Target, phosphoribosylglycinamide formyltransferase (Terrabacteria group; possibly one domain): MSVRTSIKTLLLQENMTLTELAKIATETTGKQYTVDSLSRKLQNETMKFNEAEMLIKCIGYKINFEKTDKF

Starting antibody Fv: VH: QVQLVQSGSEVKKPGASVKVSCKASGYTEGFSRISWVRQAPGQGLEWMGWIRPTNGNTKYGNNLQGRVTVTTDTSTATAYMEVRSLTSDDTAVYYCARFDFFSSGNYDDVWGQGTLVTVSS VL: DVVMTQSPLSLPVTLGQPASISCRSSQSDPLNGITPPLNWFQQRPGQSPRRLIYKDEDRDSGVPDRFSGSGSGTTFTLKISRVEAEDVGIYYCMQHLFGIETFGQGTKVEIK

Structure prediction before any mutation:
């Protein structure tokens, strides 16, 4: 599941709009987020991992990372 | 400081409806959900639903089978919760609450004082 | 449907000793590496509930540092490092998943 699909799934299930996500993200980071900027990033898959993680946290979730030892 | 003040206790007969109010004082933020949680005597907490005041979006628990309606009146900063077709199993203390889990994290939870609804013949 | 299972349901403790409460979610990995937040609430006798921990391990403001949350996956723990008389009450875990808020059954903490 891509980051874009995960964020869209969470928004749908939480009954949260892009307007609300943009508002929360702007207040959390101090960086201006708009519906247009988020929509473009989600459509074009240009979102960096750190930004996607921040958005998932704005919705109230977190990403778990598992440590992998390769020999 | 934000407070949630609920309407007073009620005694109802089976089959009636009850509508509990939850007025916010000092509360101005539009991100939070107002959740409704009930607690039957000697029992645990049971989530009933929430409303997001900024857009009116709601979510409900399945345990009440469509008998619950949650609304807001933003002009009075008041949320309402109505339970229809009451039975004795609906006897409980009903709480409204705001508990924010967003990453902005600046908002401690706020609970109303609770409203006892007693359903008896 | 998510089920949150707490253990133990009754926890008699000695003042000044540690206490530990476990909470298990029936939902293991609903979003393949994205986990829903878990919260802990305290309800003192005759009072409304109060959140202690949000997002698994973050303390709300004013919550004493003797309270800590931990866990991963489906198993979560609330610890009280040294129980005080004011800690008597019922403790609930709650997971928020897809807009549904599911409480555990509660753990009654009493001084023995």
């Amino acid at each position: 599941m891509s980051v874009r699909t995960s964020i869209k799934t969470l928004l749908l299930q939480e009954n949260m709009t892009l307007t609300e996500l943009a508002k929360i993200a702007t207040e959390t980071t101090g960086k201006q987020y708009t519906v247009d900027s988020l929509s473009r990033k989600l459509q074009n898959e240009t979102m960096k991992f750190n930004e996607a993680e921040m958005l998932i946290k704005c919705i109230g979730y977190k990403i778990n990372f598992e440590k992998t030892d390769k020999f | 400081q934000v407070q949630l003040v609920q309407s007073g206790s009620e005694v109802k007969k089976p089959g009636a409806s009850v509508k509990v109010s939850c007025k916010a004082s000092g509360y101005t933020e539009g991100f939070s959900r107002i959740s409704w949680v009930r607690q039957a005597p000697g029992q645990g907490l049971e989530w009933m639903g929430w409303i997001r005041p900024t857009n009116g979006n709601t979510k409900y628990g399945n345990n009440l089978q469509g008998r619950v309606t949650v609304t807001t009146d933003t002009s009075t900063a008041t949320a309402y919760m109505e339970v229809r077709s009451l039975t004795s199993d609906d006897t409980a203390v009903y709480y409204c609450a705001r508990f924010d889990f967003f990453s902005s994290g600046n908002y401690d939870d706020v609970w109303g004082q609770g409203t006892l609804v007693t359903v008896s013949s | 449907d998510v089920v949150m299972t707490q253990s133990p349901l009754s926890l008699p403790v000695t003042l000044g000793q540690p206490a530990s409460i476990s909470c298990r979610s029936s939902q293991s990995d609903p979003l393949n590496g994205i986990t829903p937040p878990l919260n802990w609430f305290q309800q003192r006798p005759g009072q409304s509930p109060r959140r202690l921990i949000y997002k698994d391990e973050d303390r709300d403001s004013g919550v004493p540092d003797r309270f800590s949350g931990s866990g991963s996956g489906t198993t979560f723990t609330l610890k009280i490092s040294r129980v005080e008389a004011e800690d008597v009450g019922i403790y609930y875990c709650m997971q928020h998943l897809f807009g549904i808020e599911t409480f555990g059954q509660g753990t009654k903490v009493e001084i023995k």

The site combined a helical face, including Leu10, Gln13, Glu14 and Glu20, with the Gly60–Asn64 segment, which contains a short strand. CDR-H1, H2 and L3 met the helices and the loop at Asn15, CDR-L1 and L2 lay along the strand, and CDR-H3 reached Ile24, Lys57 and Gly60. Antibody residues are marked VH or VL, unmarked residues are the target's, and numbering is sequential along each chain. All structures and outcomes came from computation, and none was measured experimentally.

## Trial 1: VH 103

VH Ser103→Gly left predicted affinity about the same and was not kept. The CDR-H3 serine had rested against Lys57 and shared a backbone hydrogen bond with it. Glycine bonded to the Cys58 backbone instead, perhaps compensating, while CDR-H2 lost hydrogen bonds to Asn15.

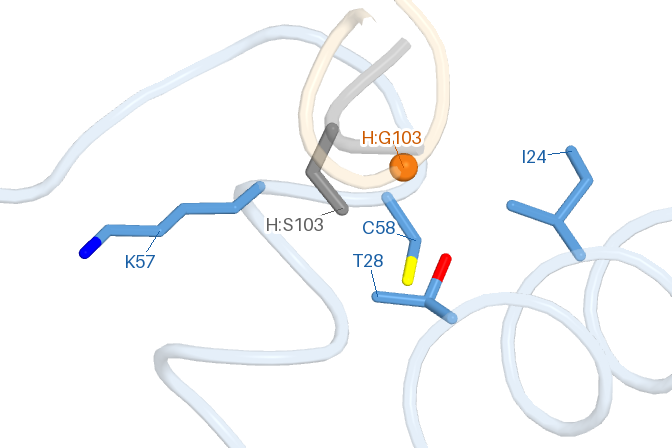
VH Ser103→Gly near Lys57 and Cys58, with the old side chain gray, the new one orange and target residues blue. In every panel, a dashed line is a polar contact in that particular model; the text goes by what most predictions agree on, which may be fewer bonds.

## Trial 2: VH 33 and VL 98

Predicted affinity held steady with VH Arg33→Ser/VL Phe98→Leu, so the starting design stayed. CDR-H1 lost its salt bridge to Glu14. In CDR-L3, leucine preserved the Gln13 packing and the backbone hydrogen bond to Tyr61, but neither it nor VL Leu31 now packed against Leu10. A new hydrogen bond from VH Lys59 to Gln13 may have offset these losses.

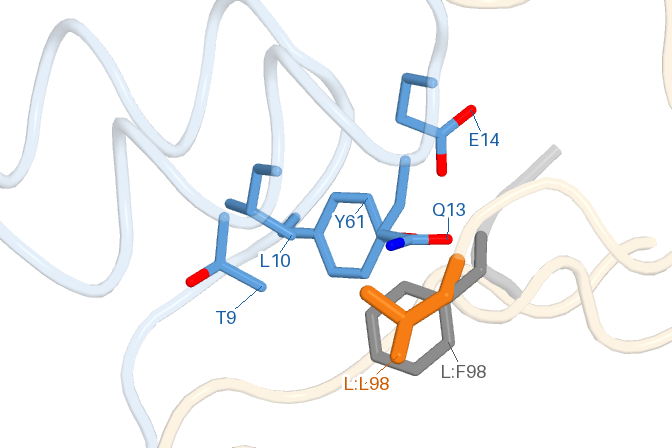
VL Phe98→Leu with Leu10, Gln13 and Tyr61.

## Trial 3: VH 59

VH Lys59→Thr made little difference to predicted affinity and was set aside. The CDR-H2 lysine had hydrogen-bonded to the Gln13 backbone, whereas the shorter threonine only grazed Asn15. Elsewhere, VH Ser104 gained a hydrogen bond to Glu27.

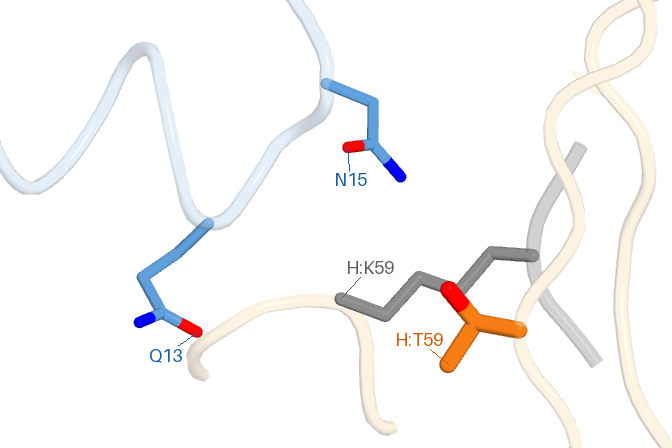
VH Lys59→Thr beside Gln13 and Asn15.

## Trial 4: VL 33

With VL Gly33→Phe, predicted affinity was essentially unchanged. The backbone hydrogen bond between this CDR-L1 position and Asn64 survived, and the ring reached Val3, but VL Pro36 lost its packing against Tyr61. There appeared to be room for bulk without any net benefit, and glycine stayed.

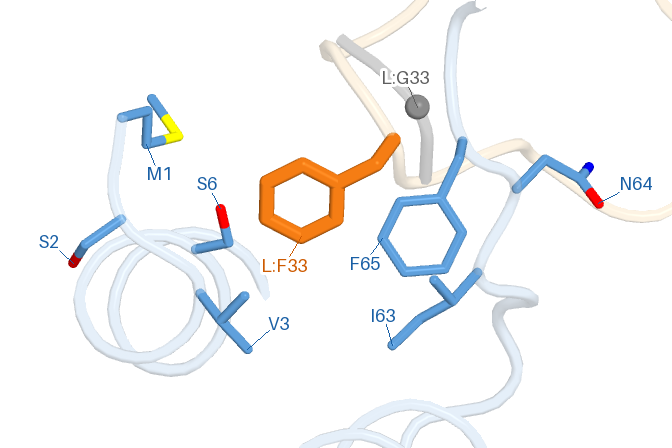
VL Gly33→Phe near Val3 and Asn64.

## Trial 5: VH 52 and VL 34

VH Arg52→His/VL Ile34→Tyr caused a large fall in predicted affinity and was rejected. The CDR-H2 arginine had lain against Met16, and the CDR-L1 isoleucine against Ile56 and Tyr61. The variant could not be placed reliably on the target, leaving its contacts unknown. Tyrosine may have crowded the isoleucine's hydrophobic patch, but neither substitution was tested alone.

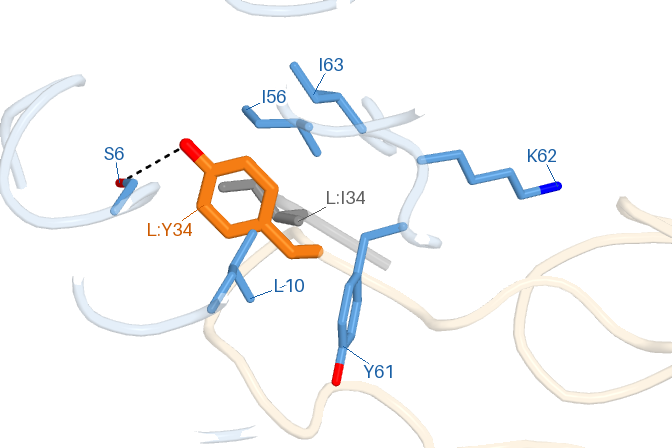
VL Ile34→Tyr with Leu10, Ile56 and Tyr61.

## Trial 6: VH 101

Predicted affinity hardly moved with VH Phe101→Leu, which was not adopted. The CDR-H3 ring had covered Gly60, and the smaller leucine only brushed it, suggesting that this packing contributed little.

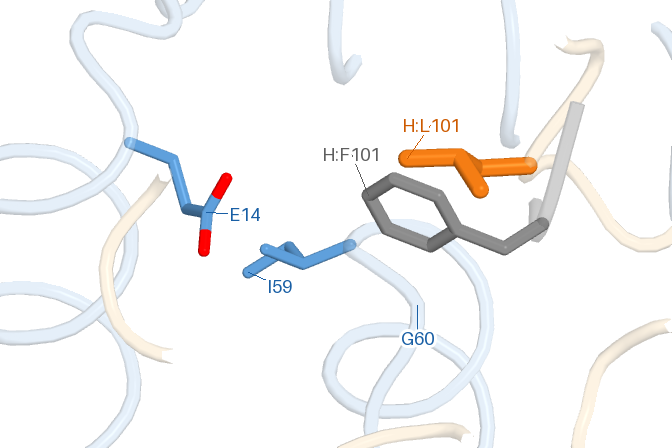
VH Phe101→Leu near Ile59 and Gly60.

## Trial 7: VL 31 and 33

After VL Leu31→Asn/Gly33→Gln, predicted affinity fell sharply, and both were discarded. These CDR-L1 positions had supplied packing against Leu10 and a backbone hydrogen bond with Asn64, respectively. No dependable model of the new complex emerged. Since VL 33 had accepted phenylalanine, a polar asparagine facing hydrophobic Leu10 seemed the likelier cause, although glutamine could not be excluded.

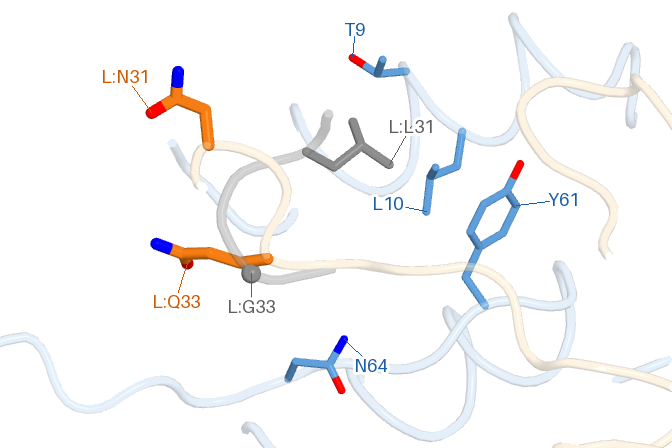
VL Leu31→Asn/Gly33→Gln with Leu10 and Asn64.

## Trial 8: VL 36 and 56

VL Pro36→Ser/Asp56→Asn lowered predicted affinity and was dropped. The CDR-L1 proline had contacted Tyr61, and the CDR-L2 aspartate had formed a salt bridge with Lys62. The new binding geometry was uncertain. A more flexible loop, the missing charge or both could have been responsible.

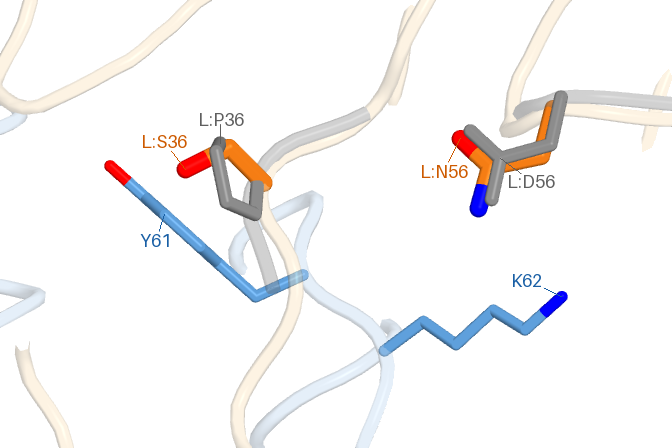
VL Pro36→Ser/Asp56→Asn beside Tyr61 and Lys62.

## Trial 9: VH 57

VH Asn57→Ala had no clear effect on predicted affinity, so asparagine remained. Alanine kept this CDR-H2 position against Asn15 but could not hydrogen-bond to its backbone. That bond appeared dispensable.

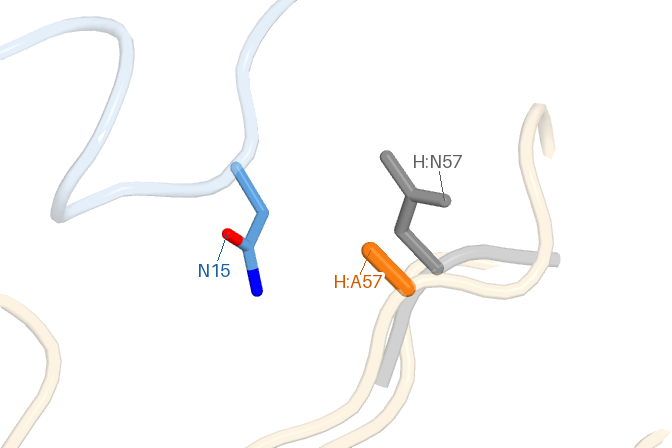
VH Asn57→Ala beside Asn15.

## Trial 10: VL 56

Predicted affinity stayed level with VL Asp56→Trp, which was not carried forward. Packing against Tyr61 and Lys62 replaced the Lys62 salt bridge. VL Thr35 also gained packing against Lys62, while VH Asn55 lost its hydrogen bond to Glu20. The broad ring may have made up for the charge by covering the lysine's aliphatic stem.

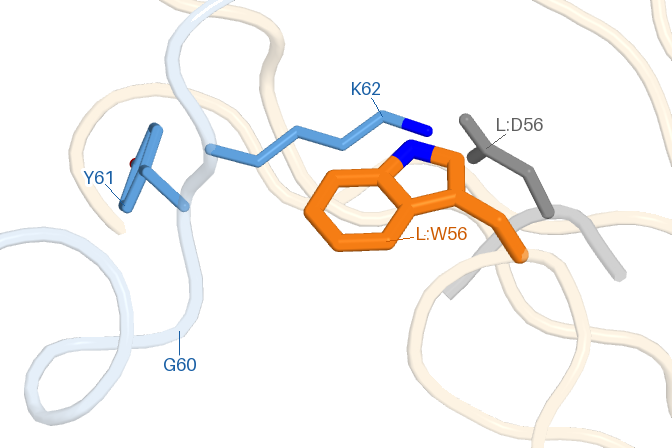
VL Asp56→Trp with Tyr61 and Lys62.

## Trial 11: VL 98

With VL Phe98→Asp, predicted affinity fell, and phenylalanine was retained. Its ring had lain against Leu10 and Gln13, while the variant gave no trustworthy arrangement to inspect. Given that leucine was tolerated in trial 2, this position seemed to prefer a hydrophobic side chain to a carboxylate near Glu14.

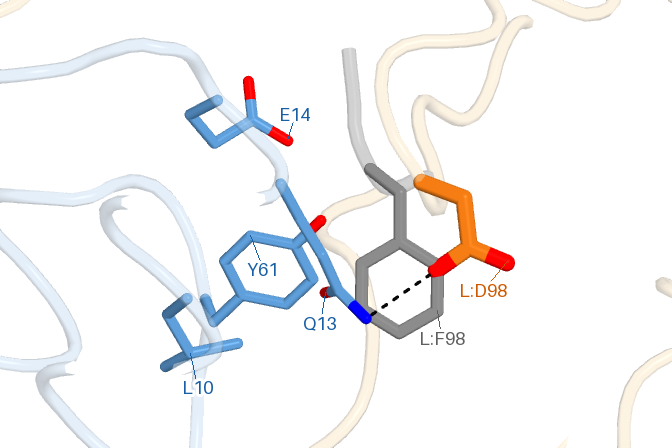
VL Phe98→Asp near Leu10, Gln13 and Glu14.

## Trial 12: VH 103

VH Ser103→Glu produced no appreciable change in predicted affinity, and the starting sequence remained the best design so far. Glutamate packed against Thr28 and Lys57 but lost the backbone hydrogen bond and formed no salt bridge with the lysine. As in trial 1, the position looked permissive.

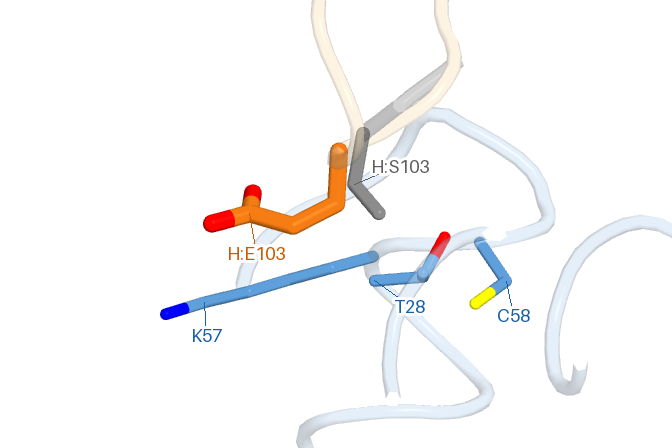
VH Ser103→Glu with Thr28 and Lys57.

## Trial 13: VH 52

With VH Arg52→Lys, predicted affinity rose, and the variant became the best design so far. Where arginine had rested on Met16, lysine formed a salt bridge with Glu20 and a hydrogen bond to the Asn15 backbone. Its compact charged tip probably fitted this polar spot better.

Nearby, VH Thr54 and VH Asn55 lost their hydrogen bonds to Glu20, and VH Asn57 lost its bond to the Asn15 backbone. VH Asn55 bonded to Asn15 instead, and VH Phe102 gained contact with Glu14.

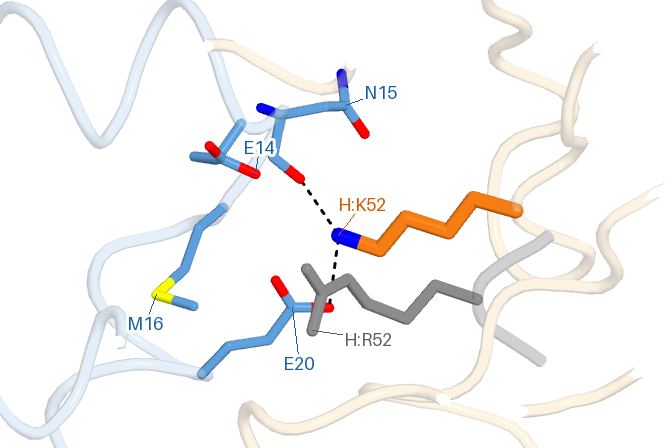
VH Arg52→Lys among Asn15, Met16 and Glu20.

## Trial 14: VL 37

Adding VL Pro37→Phe raised predicted affinity further, and it was kept alongside VH Lys52. The CDR-L1 proline had touched Gly60 and Tyr61. Phenylalanine extended that packing to Lys57 and Lys62 and made a backbone hydrogen bond with Gly60. Both the larger surface and the backbone NH, which proline lacks, plausibly helped.

New contacts also joined VL Thr35 to Asn64 by a hydrogen bond, VL Leu97 to Tyr61, and VH Phe102 to Ile24. VL Lys55 lost its packing against Gly60, and VL Glu57 its salt bridge with Lys62.

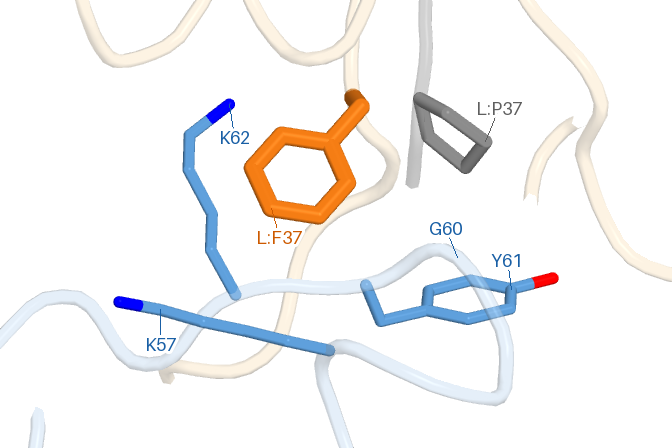
VL Pro37→Phe with Lys57, Gly60, Tyr61 and Lys62.

## Trial 15: VL 37 and 99

VL Phe37→Leu/Gly99→Glu brought predicted affinity below that of the best design so far, and neither was kept. Leucine reproduced the phenylalanine's contacts. In CDR-L3, glutamate preserved the glycine's backbone hydrogen bond to Glu14 but also pressed against that acidic residue. VH Arg33 lost its salt bridge to Glu14, a loss tolerated in trial 2, and VH Tyr107 gained a hydrogen bond to Lys23. Repulsion between the glutamates was a plausible cause, though removing the ring may also have mattered.

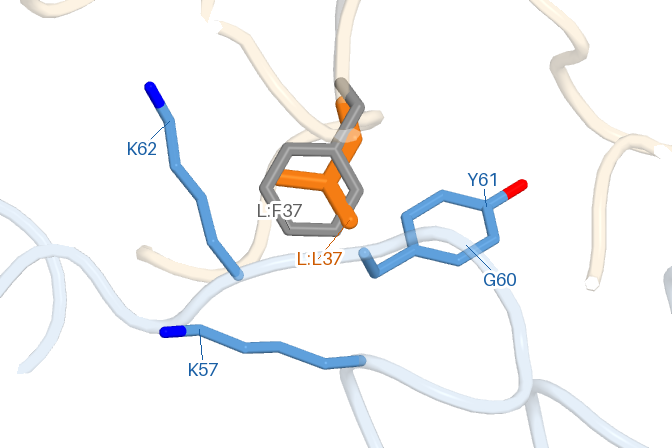
VL Phe37→Leu with Lys57, Gly60, Tyr61 and Lys62.

## Trial 16: VH 55 and VL 96

After VH Asn55→Asp/VL His96→Asn, predicted affinity rose, and both were carried forward. The CDR-H2 asparagine had by then no stable target contact, and aspartate only skimmed Asn15. In CDR-L3, asparagine maintained the histidine's hydrogen bond to Glu14, while VL Phe98 regained packing against Leu10. These small changes did not clearly explain the rise, and neither substitution could be credited alone.

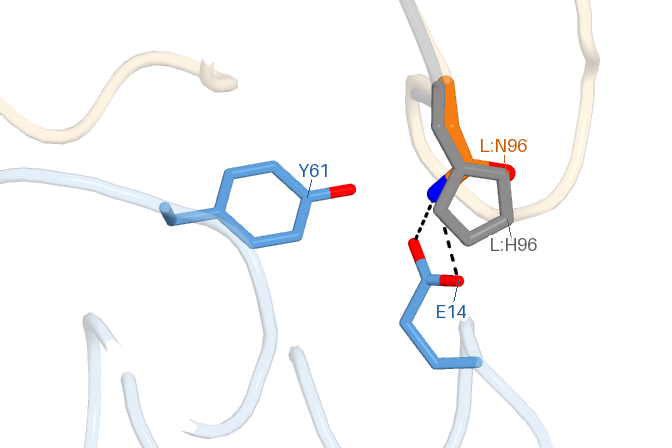
VL His96→Asn near Glu14 and Tyr61.

## The resulting design

The best design overall carried VH Arg52→Lys/Asn55→Asp and VL Pro37→Phe/His96→Asn. Its interface was modelled with confidence, and its predicted affinity was far above the start's.

Final sequence: VH: QVQLVQSGSEVKKPGASVKVSCKASGYTEGFSRISWVRQAPGQGLEWMGWIKPTDGNTKYGNNLQGRVTVTTDTSTATAYMEVRSLTSDDTAVYYCARFDFFSSGNYDDVWGQGTLVTVSS VL: DVVMTQSPLSLPVTLGQPASISCRSSQSDPLNGITPFLNWFQQRPGQSPRRLIYKDEDRDSGVPDRFSGSGSGTTFTLKISRVEAEDVGIYYCMQNLFGIETFGQGTKVEIK

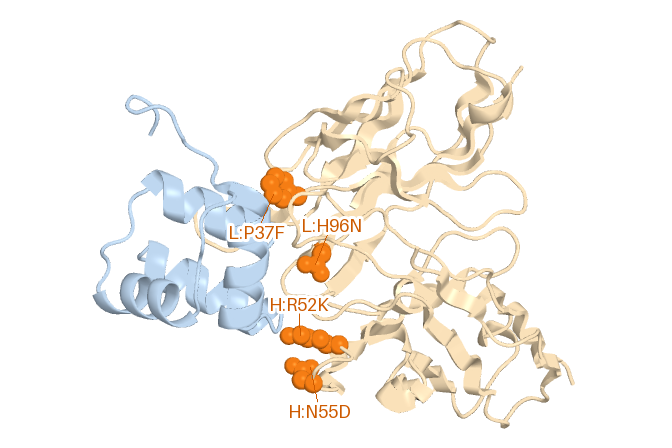
The whole final complex, with the target pale blue, the binder pale orange and side chains that differ from the start as orange spheres.

The predictions favored a binder that pairs its CDR-L1 backbone with Gly60, Lys62 and Asn64 and covers the surface around Tyr61, notably with phenylalanine at VL 37. They also favored lysine at VH 52, reaching Glu20 and the Asn15 backbone, and a hydrophobic residue at VL 98. Aspartate at VH 55 and a neutral hydrogen-bonding asparagine at VL 96 were favored as a pair.

Paired substitutions suggested, less firmly, keeping aliphatic residues at VL 31 and 34, proline at VL 36 and glycine at VL 99. At VL 56, either a salt bridge or aromatic packing with Lys62 sufficed, and VH 57, 59, 101 and 103 tolerated the replacements tried. The main things to avoid appeared to be acidic side chains in CDR-L3 near Glu14 and polar replacements for the residues covering Leu10.